Q: The target is a DUF1330 domain-containing protein, and the binder is a 118-residue nanobody.

The target sequence, possibly one domain of the protein: MPAYLYGNIEVTRPDLYEEYRREVPALIAAHGGRYLVRGGAVSVLEGSGVPQRQVILEFPDMAHLQAFYTSPDYQRLVKIRQSASTGTLLAIEGC

The starting nanobody: QVQLQESGGGLVQPGGSLRLSCAASGFIFRLYYMSWVRQAPGEGREWVSSITAYRGRTYYADSVKGRFTIARDNVKNTLYLLMDSLKSDDTAVYYCARERDIYGYDSWGQGTQVTVSS

Structure prediction before any mutation:
């Protein structure tokens, strides 16, 4: 079953975020992940909320997703991401 | 075709104020995060301020926080930068930029010159 990393992210310091955005795609790919959505424009169809940036990654399964997230290489990048953004990350099992 | 056109730059004394405008066309303006980025002579581009899609949360570089205000008008498709308490260090070409996604900007205006000198 594929697994999805869902991020609801707001980049608050684009200048500081640059290192993360430069380095993380290769690491995602190294763990078998791929972007389905990477912060593209959001059109609100229903509801009154103001959306943040949405990020959706697909991994082969939950084990690959969890290995990516807990890897030492990614955990180093987490510190950079958290200093330059706010948000929520969820791991979601797919069909 | 995406077009961004800045205006409102000029020469101003230290402590003065300016309002920059960026007219946007060729895309659904309210859906996009927009930024101001500046470039001083002989330097790289420096992020100044960003505003998120729709009603817009605002973010500022430390160097301008408290002095600059970013705003957007989604009816007129216009981005603004209100600059108060200008210093010589603010002298630069100011660019309006559209964020394509979390990875950066895909469209830039031609820039407007701001010069702060006594």
């Amino acid at each position: 079953m594929p697994a999805y990393l869902y991020g609801n992210i707001e980049v608050t310091r684009p200048d500081l975020y640059e290192e993360y955005r430069r380095e993380v795609p290769a690491l995602i790919a190294a763990h078998g992940g791929r972007y389905l959505v990477r912060g593209g424009a959001v059109s609100v169809l229903e509801g009154s909320g103001v959306p943040q940036r949405q990020v959706i990654l697909e991994f082969p399964d939950m084990a690959h997703l969890q290995a990516f997230y807990t890897s030492p290489d990614y955990q180093r990048l987490v510190k950079i991401r958290q200093s330059a953004s706010t948000g929520t990350l969820l791991a979601i099992e797919g069909c | 075709q995406v077009q961004l056109q800045e205006s409102g730059g000029g020469l101003v004394q230290p402590g003065g104020s300016l309002r920059l405008s960026c007219a946007a066309s060729g895309f659904i303006f309210r859906l996009y995060y927009m930024s101001w980025v500046r470039q001083a002579p002989g330097e790289g581009r420096e992020w100044v301020s960003s505003i998120t899609a729709y009603r817009g949360r605002t973010y500022y570089a430390d160097s301008v926080k408290g002095r600059f205000t970013i705003a957007r008008d989604n009816v007129k498709n216009t981005l603004y930068l209100l600059m108060d308490s200008l210093k010589s260090d603010d002298t630069a070409v100011y660019y309006c930029a559209r964020e394509r996604d979390i990875y950066g900007y895909d469209s830039w205006g031609q820039g407007t010159q701001v010069t702060v000198s006594s």

Where do they meet?

A: The modelled site spans helix, strand and loop. It mixes charged target residues, including E10, R38 and R53, with nonpolar ones such as P14, A41 and V42. Numbering is sequential along each chain, rather than by an antibody scheme. All structures and binding outcomes here are computer predictions, with nothing measured in a laboratory.

Q: Each candidate is built on the template, the best design so far. What does Y33Q do in the starting nanobody's CDR1?

A: It is predicted to be neutral, so the template stays. Y33 rests against target R53, whereas glutamine only grazes target V11 and P14. Binder I102 also loses a backbone hydrogen bond to target R38, with no evident net cost.

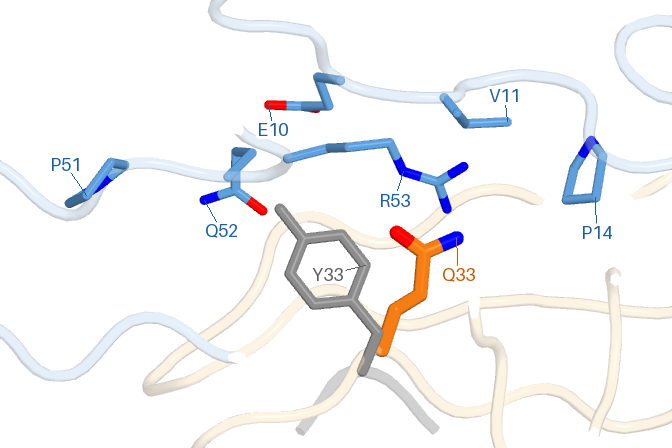
Y33Q, with the old side chain gray, the new one orange and target residues, including V11, P14 and R53, blue. Dashes in these pictures mark polar contacts in a single prediction; some don't hold up in repeat predictions, and the text doesn't count them.

Q: What about Y59R in CDR2?

A: The predicted effect is negative. Y59 hydrogen-bonds to target E10 and lies against E10 and T12, while the arginine candidate has no reliable pose. Arginine could in principle pair with glutamate, so the tyrosine's shape may matter more here than charge.

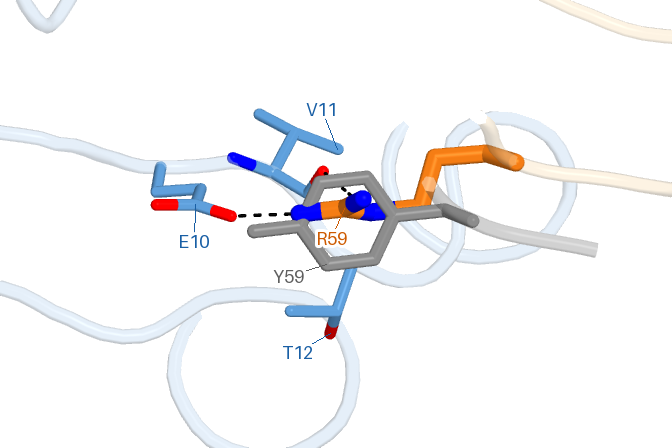
Y59R beside target E10, V11 and T12.

Q: And L31S in CDR1 with T52H in CDR2?

A: Together they are predicted to weaken binding. In the template, L31 contacts target S43 and T52 just reaches target E10. The candidate cannot be placed with confidence, and either the smaller serine or the bulkier histidine could be responsible.

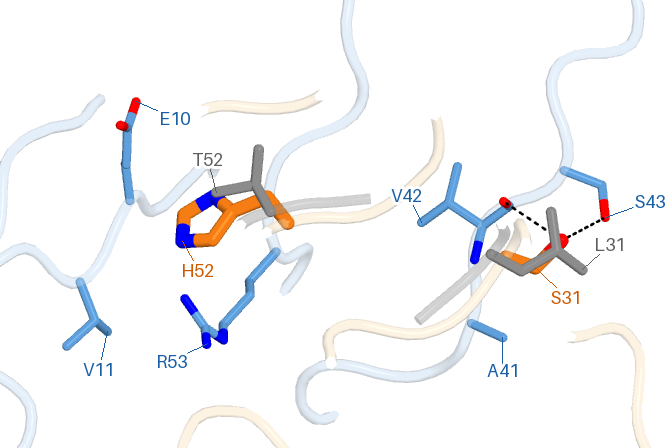
L31S and T52H with target E10, A41 and S43.

Q: How does L31I fare alone?

A: This swap is predicted to be harmless, but brings no gain and is not kept. Isoleucine retains the contact with target S43 and adds A41, while binder Y54 loses its hydrogen bond to the target V42 backbone. These changes may offset each other.

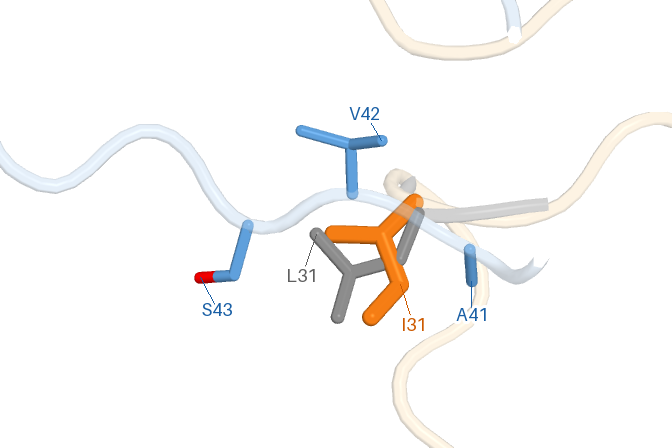
L31I next to target A41, V42 and S43.

Q: Suppose CDR1 takes both L31H and Y33D?

A: That candidate is a poorer predicted binder. It replaces the side chains resting on target S43 and R53, and no dependable pose emerges. Aspartate might seem a natural partner for R53, but its effect cannot be separated from the histidine's.

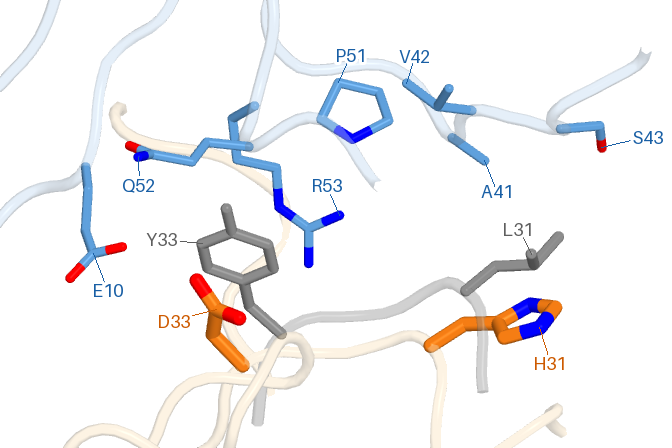
L31H and Y33D with target residues including S43 and R53.

Q: In CDR3, what happens with I102R and Y103D?

A: The pair is predicted to strengthen binding and enters the template. I102 lies against target I9, V11, Y17 and R38, with a backbone hydrogen bond to R38. Y103 contacts target P25, Y35 and R38 and hydrogen-bonds to Y35. Their replacements touch much less: R102 makes a backbone hydrogen bond to target R21, which D103 only brushes.

Elsewhere, binder D101 gains a salt bridge to target R53, and binder L31 reaches target A41. Binder Y33 stops packing against R53, and binder D62 loses its salt bridge to target R13. The benefit may come from this wider rearrangement, and neither swap can be credited alone.

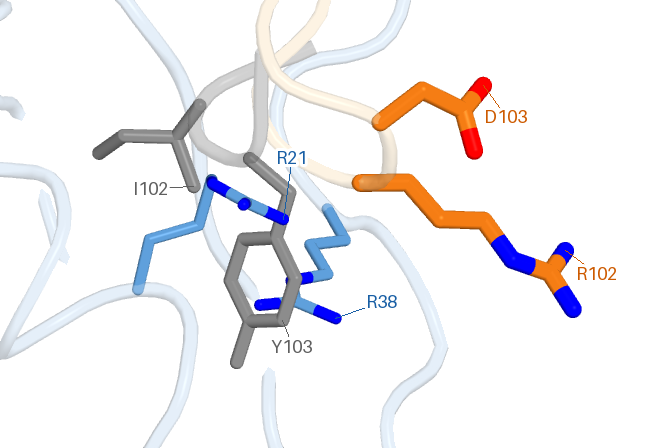
I102R and Y103D near target R21 and R38, with the old binder laid onto the new pose.

Q: On that template, what about R57G in CDR2 with E99Q in CDR3?

A: The predicted effect is strongly negative. Binder R57 forms a salt bridge with target E10, and binder E99 forms one with target R53. The candidate lacks both charges and has no trustworthy pose, suggesting that at least one pairing matters.

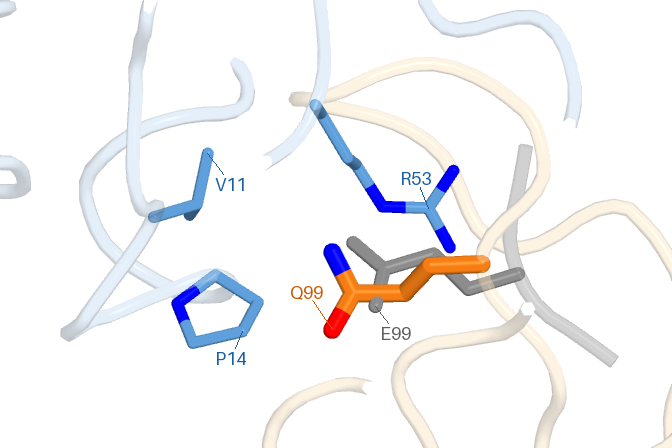
E99Q with target V11, P14 and R53.

Q: What does Y33Q do against the current template?

A: Here it is predicted to be deleterious. Y33 now hydrogen-bonds to the backbone of target R53, and glutamine trades that for glancing contact with target V11 and P14. That may explain why a previously neutral swap carries a cost in this setting.

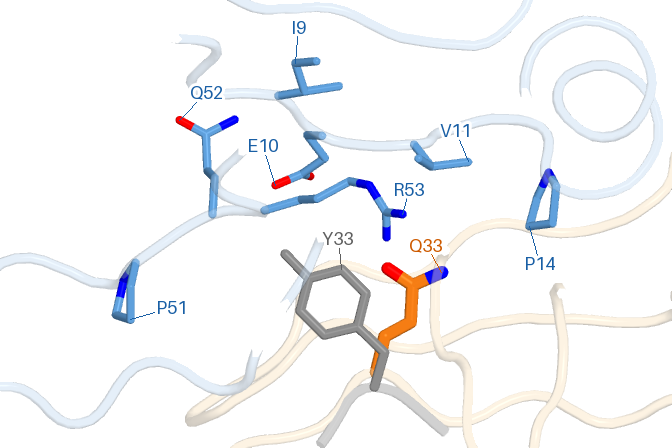
Y33Q among target residues including V11, P14 and R53.

Q: And A53S in the binder's CDR2?

A: It is predicted to weaken binding greatly. Alanine skims target V50, and serine skims V50 and P51. Binder D101 gains a backbone hydrogen bond to target R21, while binder Y54 loses its bond to target V42. L31I loses that same bond harmlessly, so the contacts do not fully explain the drop.

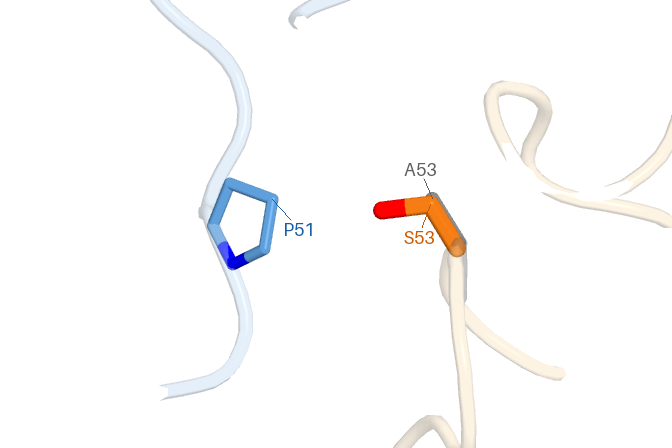
A53S beside target P51.

Q: What comes of R100N in CDR3?

A: It is predicted to be beneficial and is carried forward. R100 has no consistent target contact, and asparagine only grazes target R21. Removing a positive charge near that arginine might ease repulsion, though no new bond accounts for the gain.

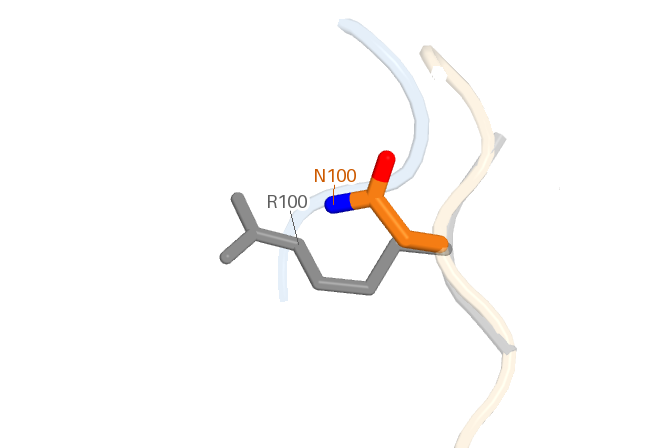
R100N, with no target residue close enough to be drawn.

Q: How about T52K in CDR2?

A: This is a much poorer predicted binder. Where threonine hardly reaches target E10, lysine presses against it and hydrogen-bonds to the target V11 backbone. However, binder R57 loses its packing against E10. The lysine may be competing for an already partnered glutamate, so added contacts need not mean improvement.

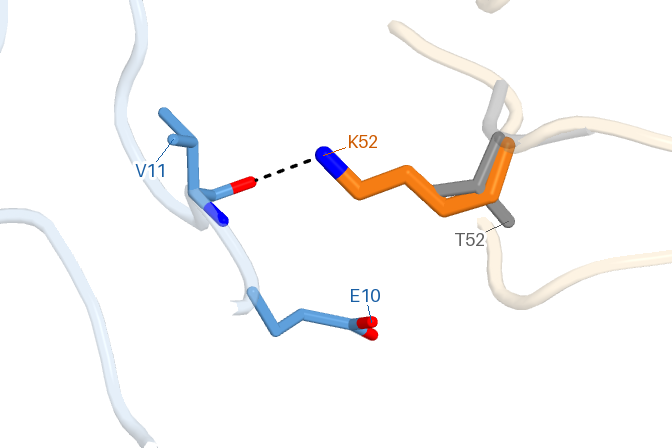
T52K with target E10 and V11.

Q: And S50I, also in CDR2?

A: Predicted binding is essentially unchanged, and the template keeps serine. Isoleucine turns a marginal contact with target P14 into fuller packing. There appears to be room for a larger hydrophobic group, but little reward for filling it.

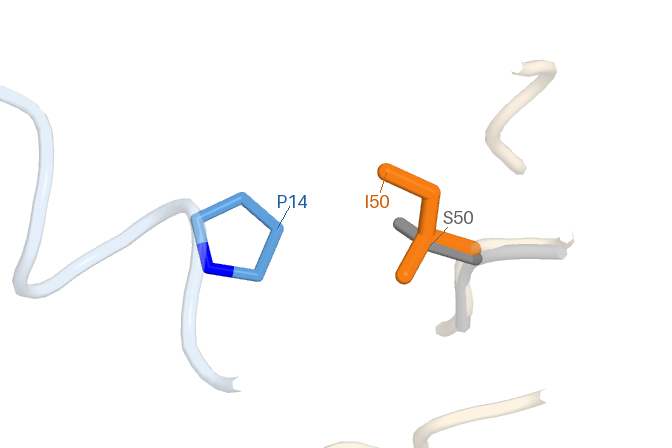
S50I beside target P14.

Q: Back in CDR1, what does Y33E do?

A: The predicted effect is positive, and this candidate becomes the template. Tyrosine packs against target R53 and hydrogen-bonds to its backbone, whereas glutamate forms a salt bridge with it. Since the similarly sized glutamine never helps, charge is the likely advantage. The earlier aspartate is also acidic, but it is shorter and comes with L31H on a different template.

The surroundings shift too. Binder T52 settles against target E10, and binder A53 gains a backbone hydrogen bond to target Q52. Binder Y54 loses its packing with target P51, and binder R102 comes close to the like-charged target R38.

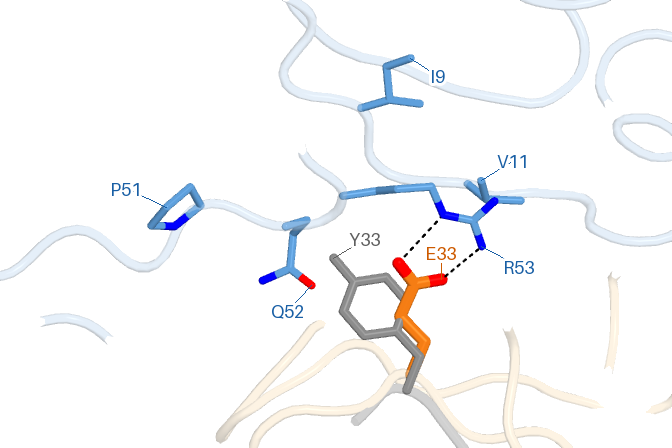
Y33E with target residues including P51, Q52 and R53.

Q: What about R55N in CDR2?

A: It is predicted to be very harmful. R55 has no persistent contact with the target, yet the asparagine candidate has no reliable pose. The contacts do not explain this, although an effect on loop shape or overall charge is possible.

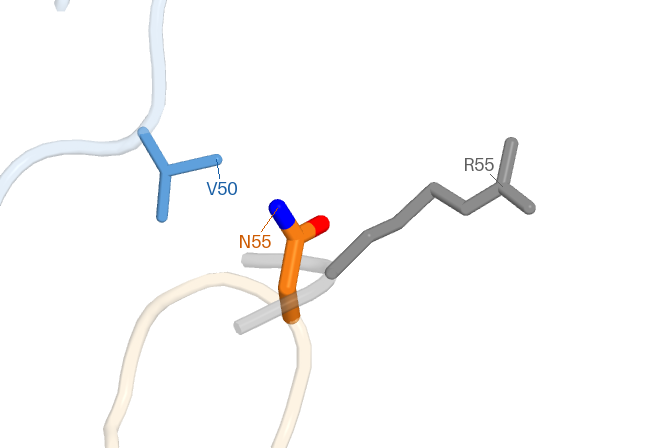
R55N near target V50.

Q: And A53Y in CDR2 together with N100E in CDR3?

A: They are predicted to weaken binding sharply. In the template, A53 makes its backbone hydrogen bond to target Q52, and N100 lightly touches target R21. The candidate's placement is uncertain. Tyrosine may crowd a spot where even serine fares badly, but the glutamate could also contribute.

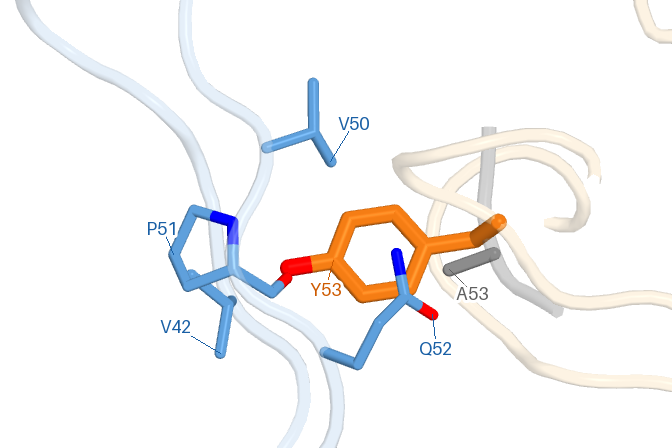
A53Y laid onto the earlier design's pose, with target V42, V50, P51 and Q52.

Q: What if Y54I in CDR2 accompanies G104Y in CDR3?

A: The result is a far poorer predicted binder, with no convincing pose. Y54 hydrogen-bonds to the target V42 backbone and leans on V50, while G104 sits just within reach of target E18 and R21. One swap removes a hydroxyl and a ring, the other adds bulk, and either might be costly.

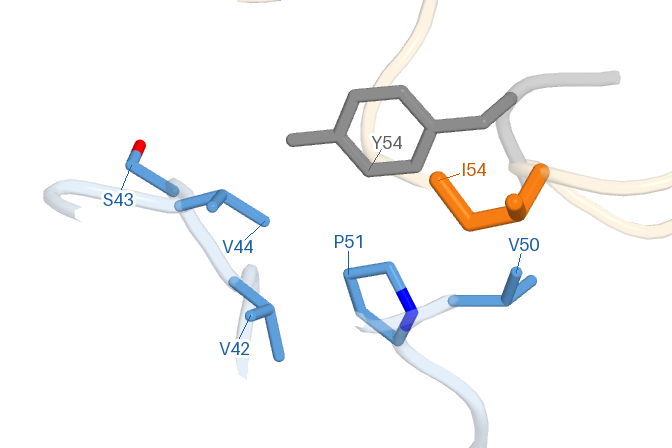
Y54I with target residues including V42, V44 and V50.

Q: How does Y54V do by itself?

A: Its predicted effect is strongly negative, and the candidate cannot be positioned reliably. Valine is hydrophobic, but lacks tyrosine's reach and has no hydroxyl to offer the target V42 backbone. Nonpolar character near target V50 seems insufficient.

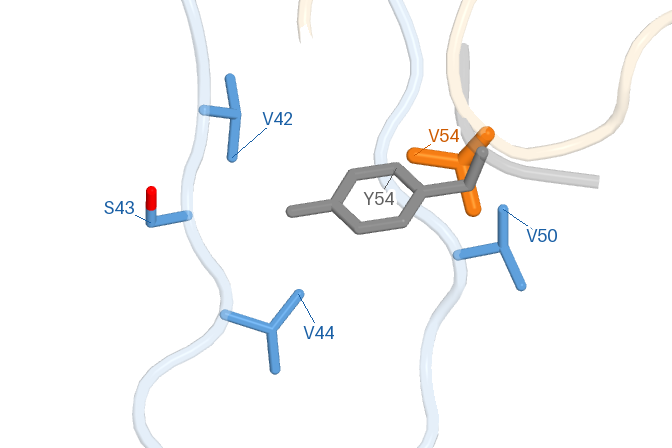
Y54V beside target V42, S43, V44 and V50.

Q: And G104A by itself?

A: It is predicted to be highly deleterious. Only a methyl group is added near target E18 and R21, yet no dependable pose remains. Space may be tight there, or CDR3 may need a backbone conformation that glycine adopts more easily.

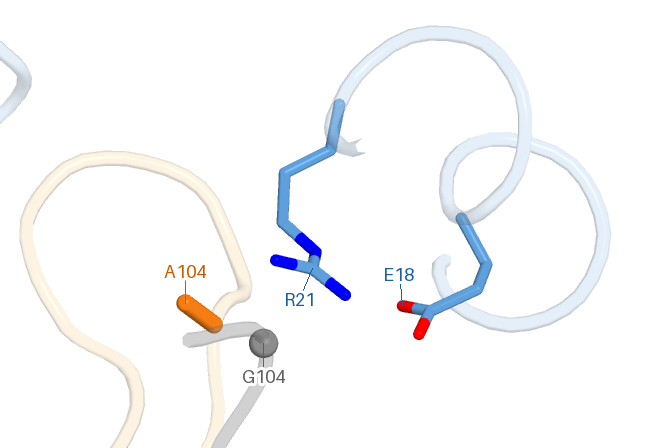
G104A laid onto the earlier design's pose, near target E18 and R21.

Q: What about Y54H in CDR2 with R102D in CDR3?

A: This pair is predicted to be very harmful. R102 makes a backbone hydrogen bond to target R21 and lies near target R38, so aspartate could in principle relieve repulsion. Histidine, though, may not reproduce Y54's contacts with target V42 and V50. With two swaps and an uncertain pose, the cause stays unresolved.

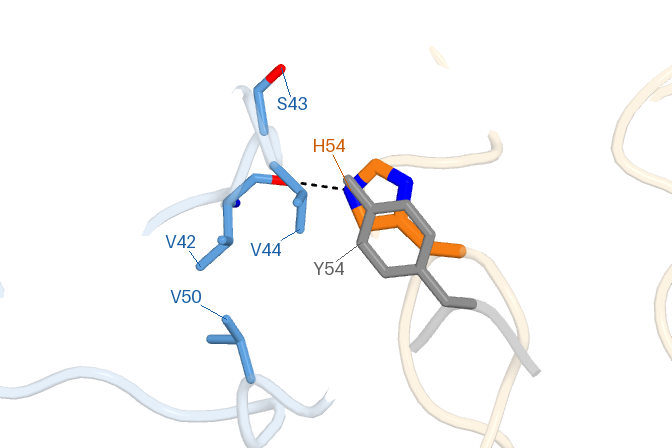
Y54H with target V42, S43, V44 and V50.

Q: Which design is best overall?

A: The template carrying Y33E, R100N, I102R and Y103D. It is a far better predicted binder than the starting nanobody, though confidence in its modelled interface is only moderate.

Its sequence: QVQLQESGGGLVQPGGSLRLSCAASGFIFRLYEMSWVRQAPGEGREWVSSITAYRGRTYYADSVKGRFTIARDNVKNTLYLLMDSLKSDDTAVYYCARENDRDGYDSWGQGTQVTVSS

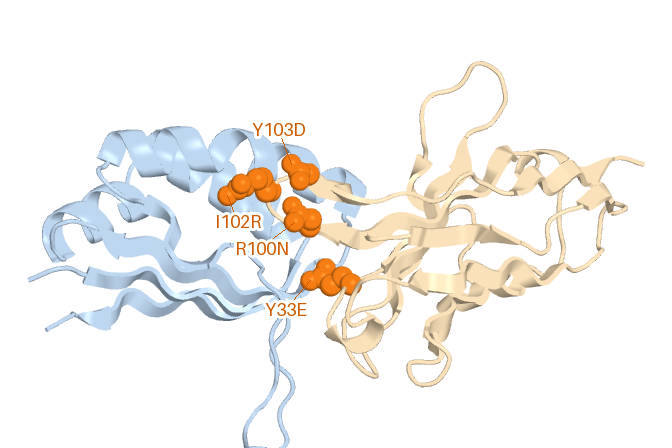
The final complex, with the target pale blue, the binder pale orange and side chains that differ from the start as orange spheres.

Q: What does this target want from a binder?

A: The predictions favor acidic side chains around target R53. Binder E33, E99 and D101 all form salt bridges with it, and D101 also pairs with target R38. Target E10 is met by a positive charge from binder R57 and a hydrogen bond from Y59. Binder Y54 appears to supply the reach and hydroxyl needed for the target V42 backbone. Around these polar contacts, binder L31 and Y32 cover target A41, and framework W47 lies against target R13, P14 and D15.

In the binder's CDR3, the predictions prefer asparagine to arginine at 100, and favor R102 with D103 as a pair. They argue against enlarging T52, A53 or G104, replacing Y54 or Y59, or removing the charges of R57 and E99 together. They also favor keeping R55, a reminder that a residue with little target contact is not necessarily free to change.